Side-chain swaps in a minibinder against a DUF4145 domain protein

The starting design was a 65-residue minibinder with three helices, set against a mostly helical face of a DUF4145 domain-containing protein from Pseudomonadota. The structures and the direction of every change in binding were computed, and none was checked by experiment.

The target sequence, possibly one domain of the full protein: MILLKGHLLLEFMLSEGLSTRLSLTDQQIRKLSFREKLKALATATETDKGLTEALEFLEQLNRLRNRLAHEPFPKLETDLATWSDQVLHVFLKSKHQRYTPRTKITQAISALARSVYESASSEA

The starting binder: VPLMKGLRAAAAKSGKFASQAKKDMHDFTMEGINAPPSDTDKDVDEGFDRIIAKLEKRLKDFLNQ

The middle of the interface was hydrophobic. Binder Met4 and Leu7, on helix 1, met target Phe12, while Met25 on helix 2 lay against target Leu9, Phe12 and Met13, and Phe48 on helix 3 sat between target helices near Gly6 and Thr106. Around this, salt bridges joined binder Arg8 to target Glu16 and Asp26, binder Asp41 and Asp45 to target Arg102, and binder Asp49 to target Lys5.

The first variant changed binder Met25 to Ala and Pro37 to Ser. The methionine had covered target Leu9, Phe12 and Met13, and the proline, in the loop after helix 2, had touched target Tyr99. Computed binding went down, and the start remained the running best. The variant could not be placed reliably on the target. Uncovering the hydrophobic patch was a plausible cause, but the two swaps were not separated.

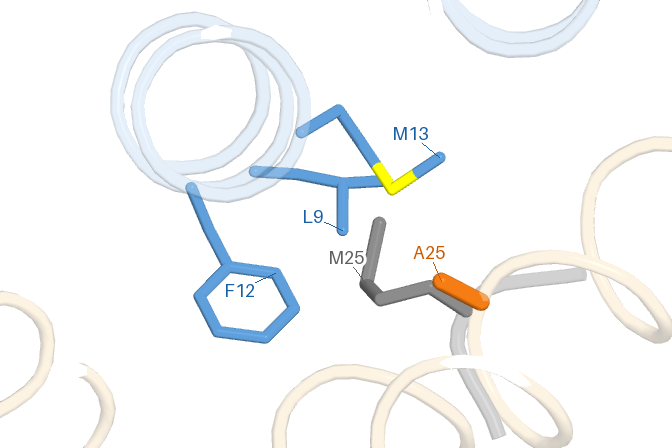
Binder Met25 to Ala beside target Leu9, Phe12 and Met13, with the old side chain gray, the new one orange and target residues blue. Each close-up shows one of several predicted models, with close polar atoms joined by dashes; the description keeps to bonds found in a majority of the models.

Asp41 to Gly, on binder helix 3, removed a side chain that lay against target Arg102 and paired with its charge. The swap was predicted to weaken binding and was dropped. No dependable arrangement of the complex emerged. Losing the carboxylate probably mattered, and glycine may also have loosened the helix.

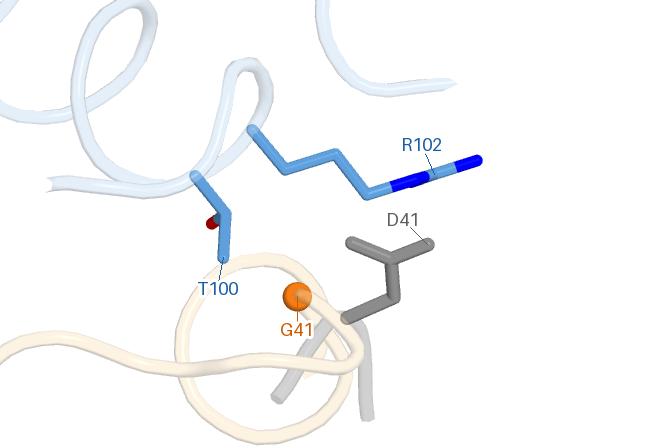
Binder Asp41 to Gly, with target Thr100 and Arg102.

On helix 1, Ala12 to Leu enlarged a binder residue that only grazed target Asp26. Predicted affinity was lower, so alanine stayed. With the binder's placement uncertain, I could only suspect that a bulky nonpolar group fitted poorly beside the acid.

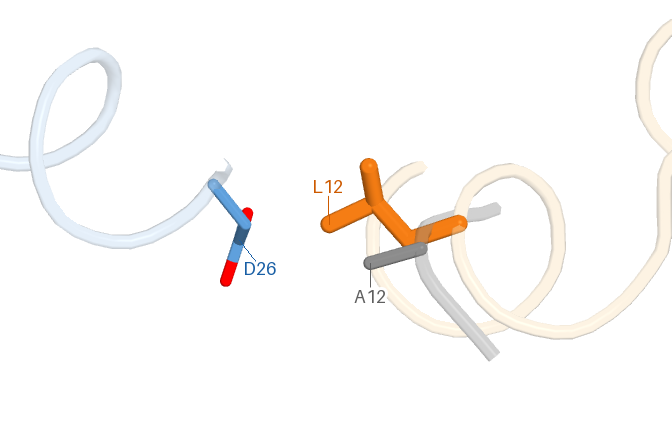
Binder Ala12 to Leu, near target Asp26.

Another variant combined Asn34 to Gly with Asp41 to His. Binder Asn34, on helix 2, had no lasting contact with the target, whereas Asp41 had its salt bridge to target Arg102. The pair was predicted to be harmful and was discarded. It gave no trustworthy complex. Both variants so far lacking Asp41 had suffered, which pointed toward the acid, though the glycine at 34 could have contributed.

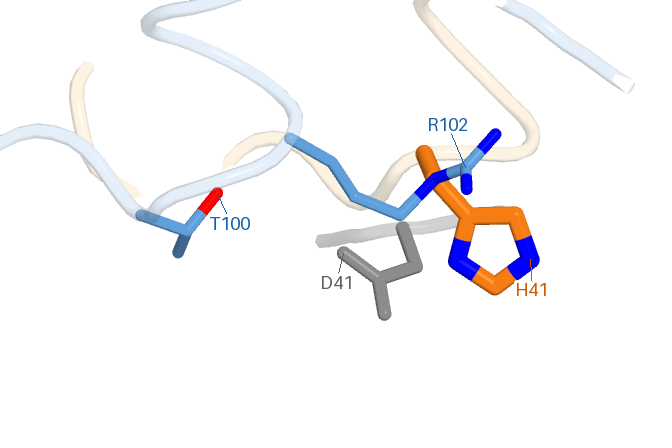
Binder Asp41 to His, with target Thr100 and Arg102.

Thr29 to Phe changed a residue on binder helix 2 that rested against target Ser110 and Ala113. The modelled interface improved, and this became the running best. The ring kept those neighbours and also reached target Leu9 and Met13, apparently filling a space between target helices that threonine was too short to span. Elsewhere, binder Lys22 met target Glu16, binder Asp41 gained a hydrogen bond to target Thr100, and binder Val44 shifted from target Arg102 to Ile2.

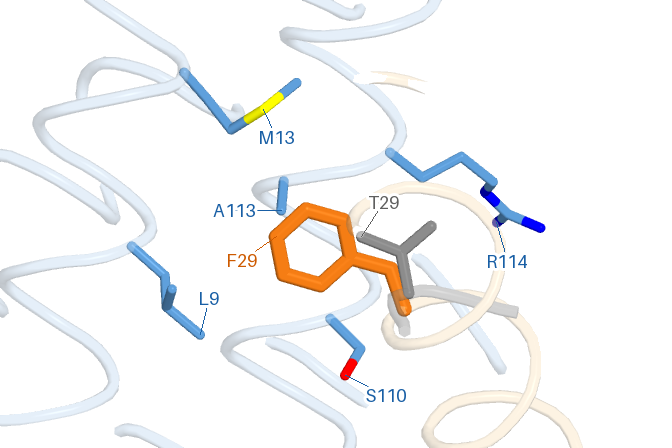
Binder Thr29 to Phe, among target Leu9, Met13, Ser110, Ala113 and Arg114.

One turn along came Ile33 to Asn. The binder's isoleucine had touched target Leu92, Ser110, Ala111 and Arg114, with a backbone hydrogen bond to target Gln107. Computed binding fell, and isoleucine was retained. Asparagine made a hydrogen bond to target Ser110 but gave up the wider packing, and binder Ala35 lost its backbone hydrogen bond to target Tyr99. The new polar contact was probably poor compensation for the nonpolar surface lost.

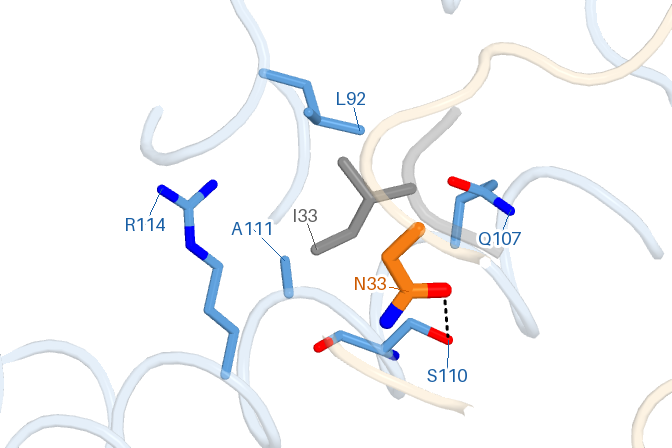
Binder Ile33 to Asn, with target Leu92, Gln107, Ser110, Ala111 and Arg114.

Ala21 to Leu lengthened a side chain on binder helix 2 that had just brushed target Phe12. The modelled interface deteriorated, leaving the running best unchanged. Leucine did make fuller contact with that ring, and binder Lys5 reached target Arg30, but binder Lys22 lost touch with target Glu16. These contacts did not clearly explain the decline.

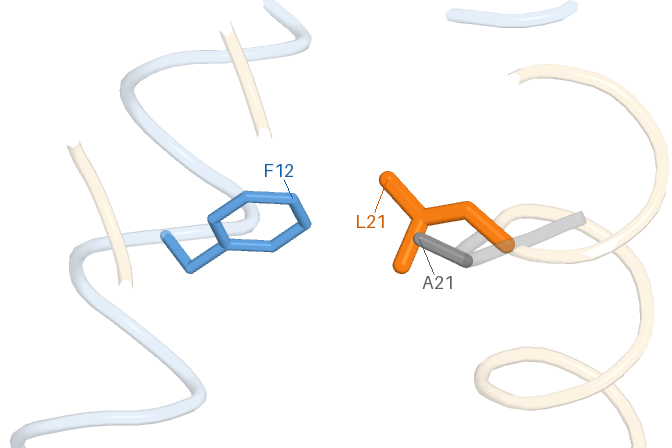
Binder Ala21 to Leu, beside target Phe12.

Phe29 to Ile replaced the binder ring that spanned target Leu9, Met13, Ser110 and Ala113. Predicted affinity was far lower, and phenylalanine stayed. Isoleucine lay against target Ala113, Arg114 and Tyr117, out of contact with Leu9 and Met13, and the hydrogen bond from binder Asp41 to target Thr100 disappeared. Like threonine, isoleucine is short and branches close to the backbone, so the position seemed to need reach and shape as well as hydrophobicity.

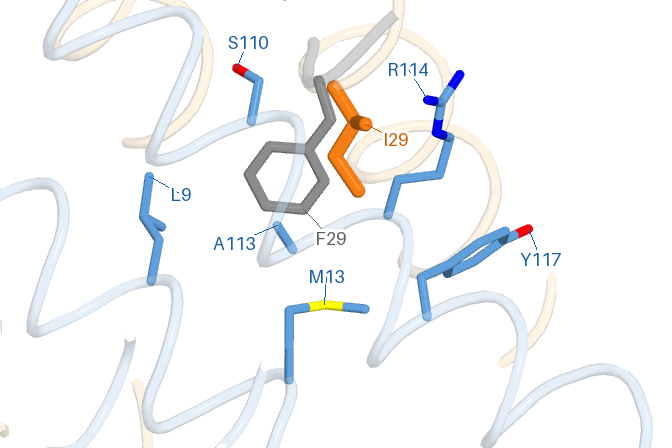
Binder Phe29 to Ile, with target Leu9, Met13, Ser110, Ala113, Arg114 and Tyr117.

Lys22 to Met, also on binder helix 2, altered a residue that leaned on target Glu16. Computed binding went up sharply, and the swap joined Phe29 in the running best. Methionine still touched target Glu16 and added Phe12, Met13 and Tyr117. Binder Phe29 also gained contact with target Ile109 and a backbone hydrogen bond to Ser110. Despite the nearby acid, this site was largely nonpolar, and a flexible, uncharged chain could presumably settle into it without the cost of burying a charge.

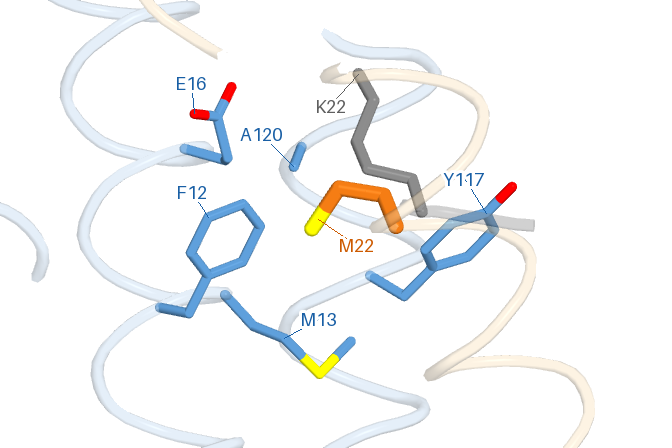
Binder Lys22 to Met, among target Phe12, Met13, Glu16, Tyr117 and Ala120.

Asp41 to Ala and Phe48 to Arg came together on binder helix 3. The aspartate had engaged target Thr100 and Arg102, and the ring had sat among target Ile2, Lys5, Gly6, Leu9 and Thr106. The combination was predicted to weaken binding greatly, and neither swap was kept. No convincing bound position was found. Putting arginine in a snug site beside target Lys5 looked costly, but Asp41 was removed too, so the blame could not be divided.

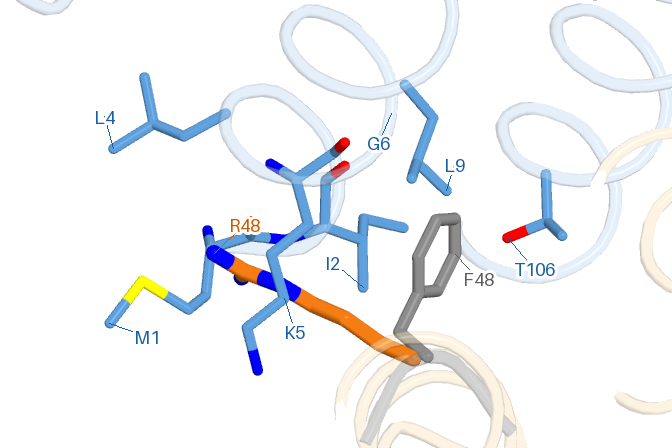
Binder Phe48 to Arg, with the variant laid onto the earlier design's pose, near target Met1, Ile2, Leu4, Lys5, Gly6, Leu9 and Thr106.

Met25 to Glu revisited the binder residue lying over target Leu9, Phe12 and Met13. Computed binding dropped steeply, so methionine remained. The complex was too uncertain to read contacts from, but this patch offered a carboxylate nothing to replace its water. Together with the earlier variant carrying alanine here, the result suggested a need for a sizeable nonpolar side chain.

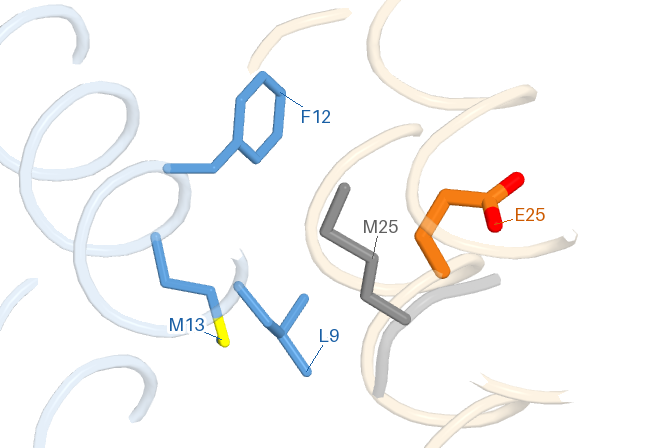
Binder Met25 to Glu, facing target Leu9, Phe12 and Met13.

On binder helix 1, Arg8 to Gln replaced the salt-bridge partner of target Glu16 and Asp26. Predicted affinity was about the same, and the running best kept arginine. Glutamine formed a hydrogen bond to target Ser15 and touched Arg30. Either those contacts compensated, or the salt bridges had been worth little.

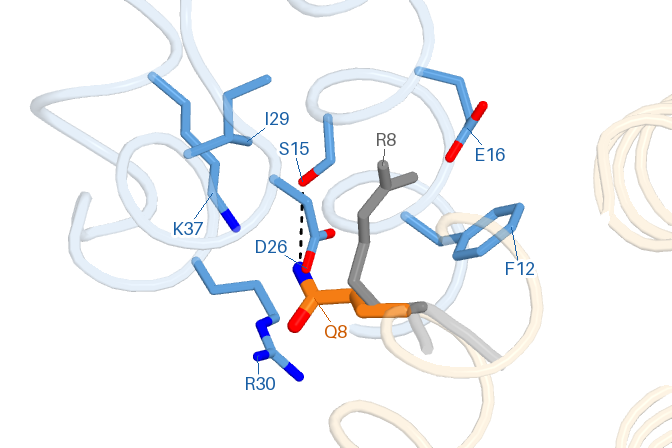
Binder Arg8 to Gln, with target Phe12, Ser15, Glu16, Asp26, Ile29, Arg30 and Lys37.

Ile52 to Phe involved a position on binder helix 3 that had touched target Lys5 at the start but by now had no consistent partner. The swap was predicted to strengthen binding and was carried forward. The ring reached target Lys5 and Leu9, while binder Phe48 gave up its own contact with that leucine. The larger side chain probably closed a gap, using the hydrocarbon stem of the lysine as a packing surface.

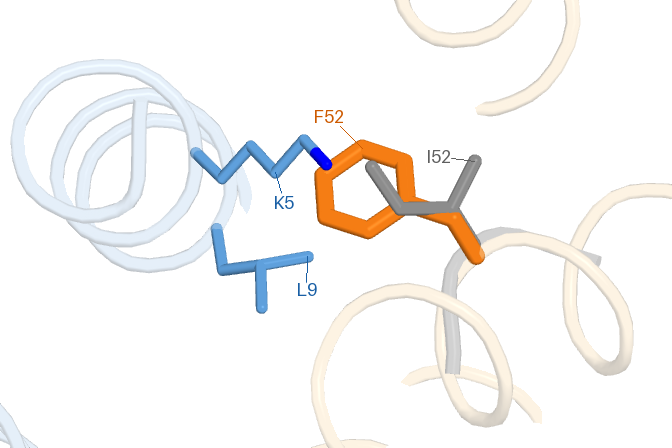
Binder Ile52 to Phe, beside target Lys5 and Leu9.

In the binder loop between helices 2 and 3, Ser38 to Met changed a residue that skimmed target Arg98, Tyr99 and Thr100. Computed binding hardly moved, and serine stayed. Methionine found no stable contact, so its added nonpolar surface apparently went unused.

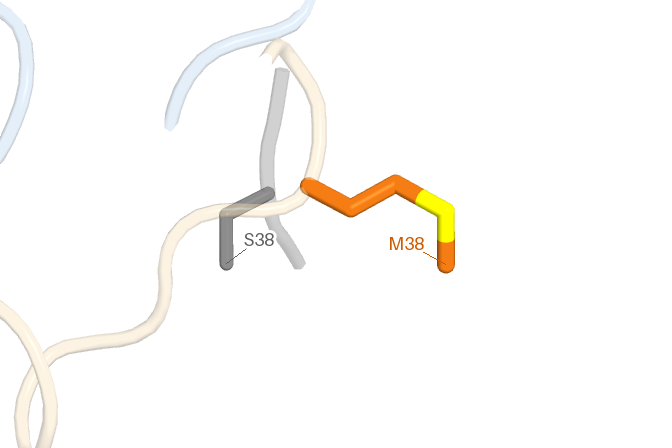
Binder Ser38 to Met, with no target residue close enough to be drawn.

Val1 to Ser was paired with Asp39 to Thr. The valine, at the binder's amino terminus, no longer had a regular contact, and the loop aspartate formed a salt bridge with target Arg98. Predicted affinity was higher, and both swaps entered the running best. Binder Ser1 touched target Leu8, and binder Thr39 touched target Thr103. Binder Val44 regained target Arg102, while binder Asp41 lost its salt bridge to that arginine and Pro37 left target Tyr99. The loop may have settled more comfortably, but neither swap was tested alone.

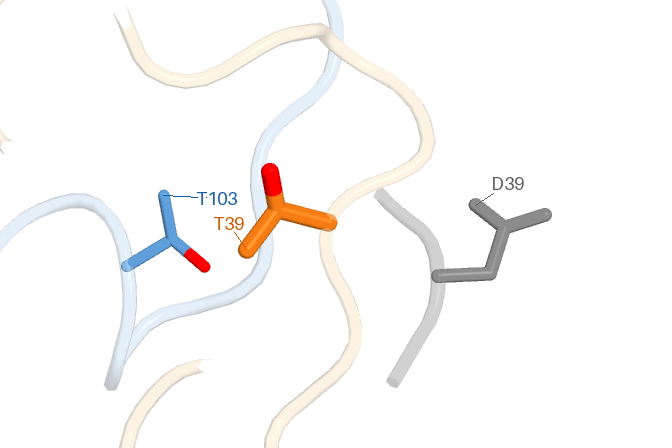
Binder Asp39 to Thr near target Thr103, with the old binder laid onto the new pose.

Phe28 to His changed a ring on binder helix 2 that rested on target Leu9. The swap was predicted to be harmless, with no real gain, and was not adopted. Histidine made only glancing contact with the leucine, but binder Phe48 picked it up again and binder Asp41 recovered its salt bridge to target Arg102. Other binder side chains covered that leucine, which may have made Phe28 dispensable.

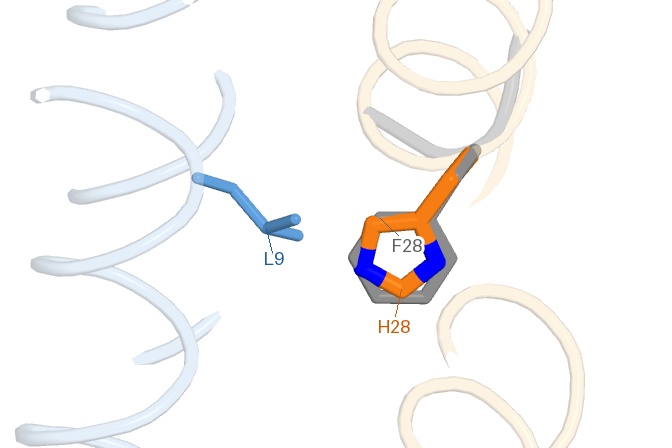
Binder Phe28 to His, beside target Leu9.

Phe48 to Tyr added a hydroxyl to the binder ring lying against target Ile2, Lys5, Gly6 and Thr106. Computed binding held level, and phenylalanine was kept. Tyrosine preserved the contacts with target Ile2, Lys5 and Gly6, while binder Val44 took over target Thr106. The shared aromatic ring seemed to supply what the site needed.

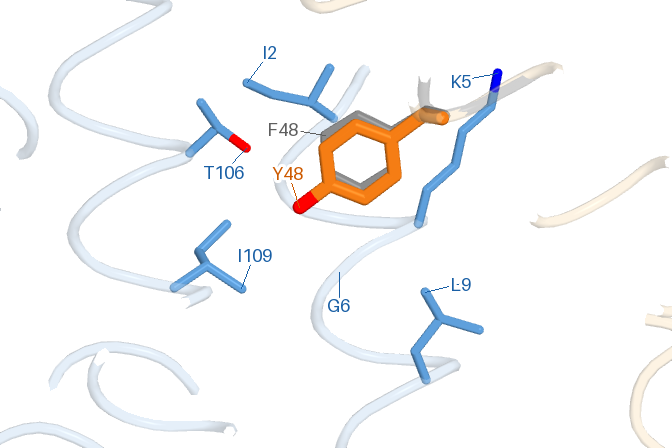
Binder Phe48 to Tyr, among target Ile2, Lys5, Gly6, Leu9, Thr106 and Ile109.

Pro36 to Val altered a binder loop residue at the fringe of target Tyr99. The modelled interface was neither better nor worse, so proline remained. Valine was just as marginal a neighbour of the tyrosine. Binder Pro37 regained target Tyr99 as binder Thr39 lost target Thr103, suggesting that the loop could trade contacts at little cost.

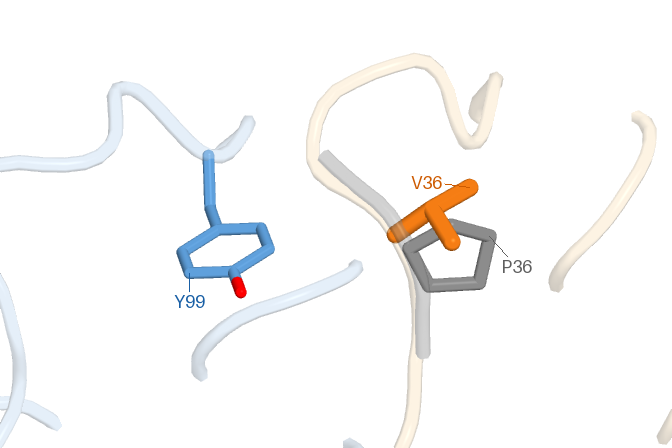
Binder Pro36 to Val, near target Tyr99.

His26 to Gly removed a side chain on binder helix 2 that lay against target Tyr117. Predicted affinity was essentially unchanged, and the running best stood. Glycine scarcely reached the tyrosine, and contacts from binder Met30 to target Arg114 and from binder Ile33 to target Leu92 also lapsed. The histidine apparently contributed little, perhaps because binder Met22 also covered that tyrosine.

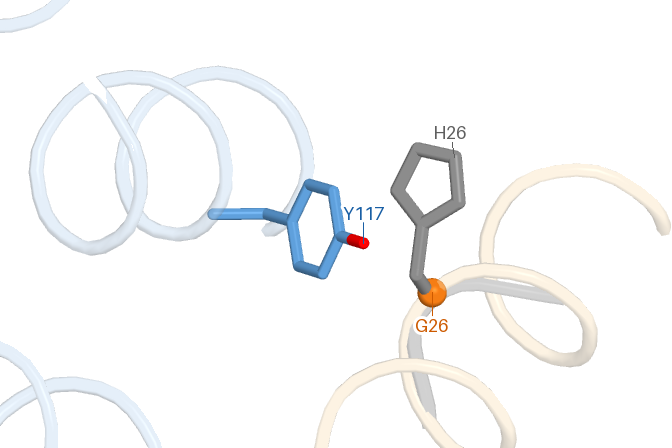
Binder His26 to Gly, beside target Tyr117.

The best design overall carried Val1 to Ser, Lys22 to Met, Thr29 to Phe, Asp39 to Thr and Ile52 to Phe. Its predicted binding was far stronger than that of the start, and its interface was modelled with confidence.

Its sequence: SPLMKGLRAAAAKSGKFASQAMKDMHDFFMEGINAPPSTTDKDVDEGFDRIFAKLEKRLKDFLNQ

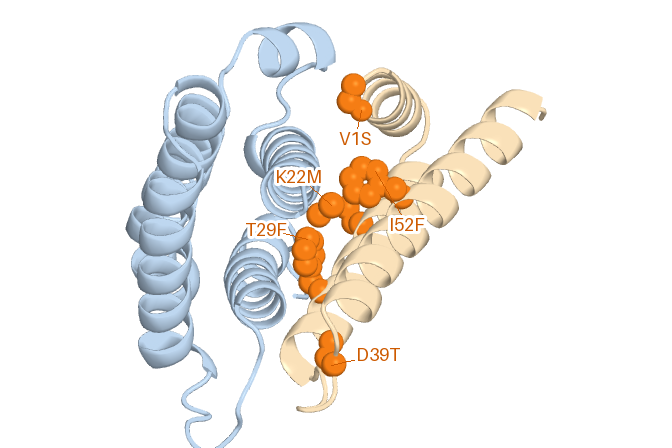
The whole final complex, with the target pale blue, the binder pale orange and the side chains that differ from the start as orange spheres.

Taken together, the predictions favored a binder that covered target Leu9, Phe12 and Met13 with nonpolar side chains long enough to reach them. Binder helix 2 carried much of this, with methionine at 22 and 25 and phenylalanine at 29, while isoleucine at 33 extended the packing toward target Ala111 and Arg114. On binder helix 3 they favored phenylalanine or tyrosine at 48, phenylalanine at 52, and aspartate at 41 beside target Thr100 and Arg102, although its salt bridge came and went. Binder Ser1 and Thr39 were favored as a pair, and positions 8, 26, 28, 36 and 38 each tolerated the one alternative tried.

The predictions argued against charge at binder positions 22 and 25, and probably at 48, as well as short branched residues at 29, asparagine at 33 and removal of the acid at 41. Extra hydrophobic bulk appeared useful only where it had a space to fill: leucine at binder position 12 or 21 lowered computed binding, and methionine at 38 left it about where it was.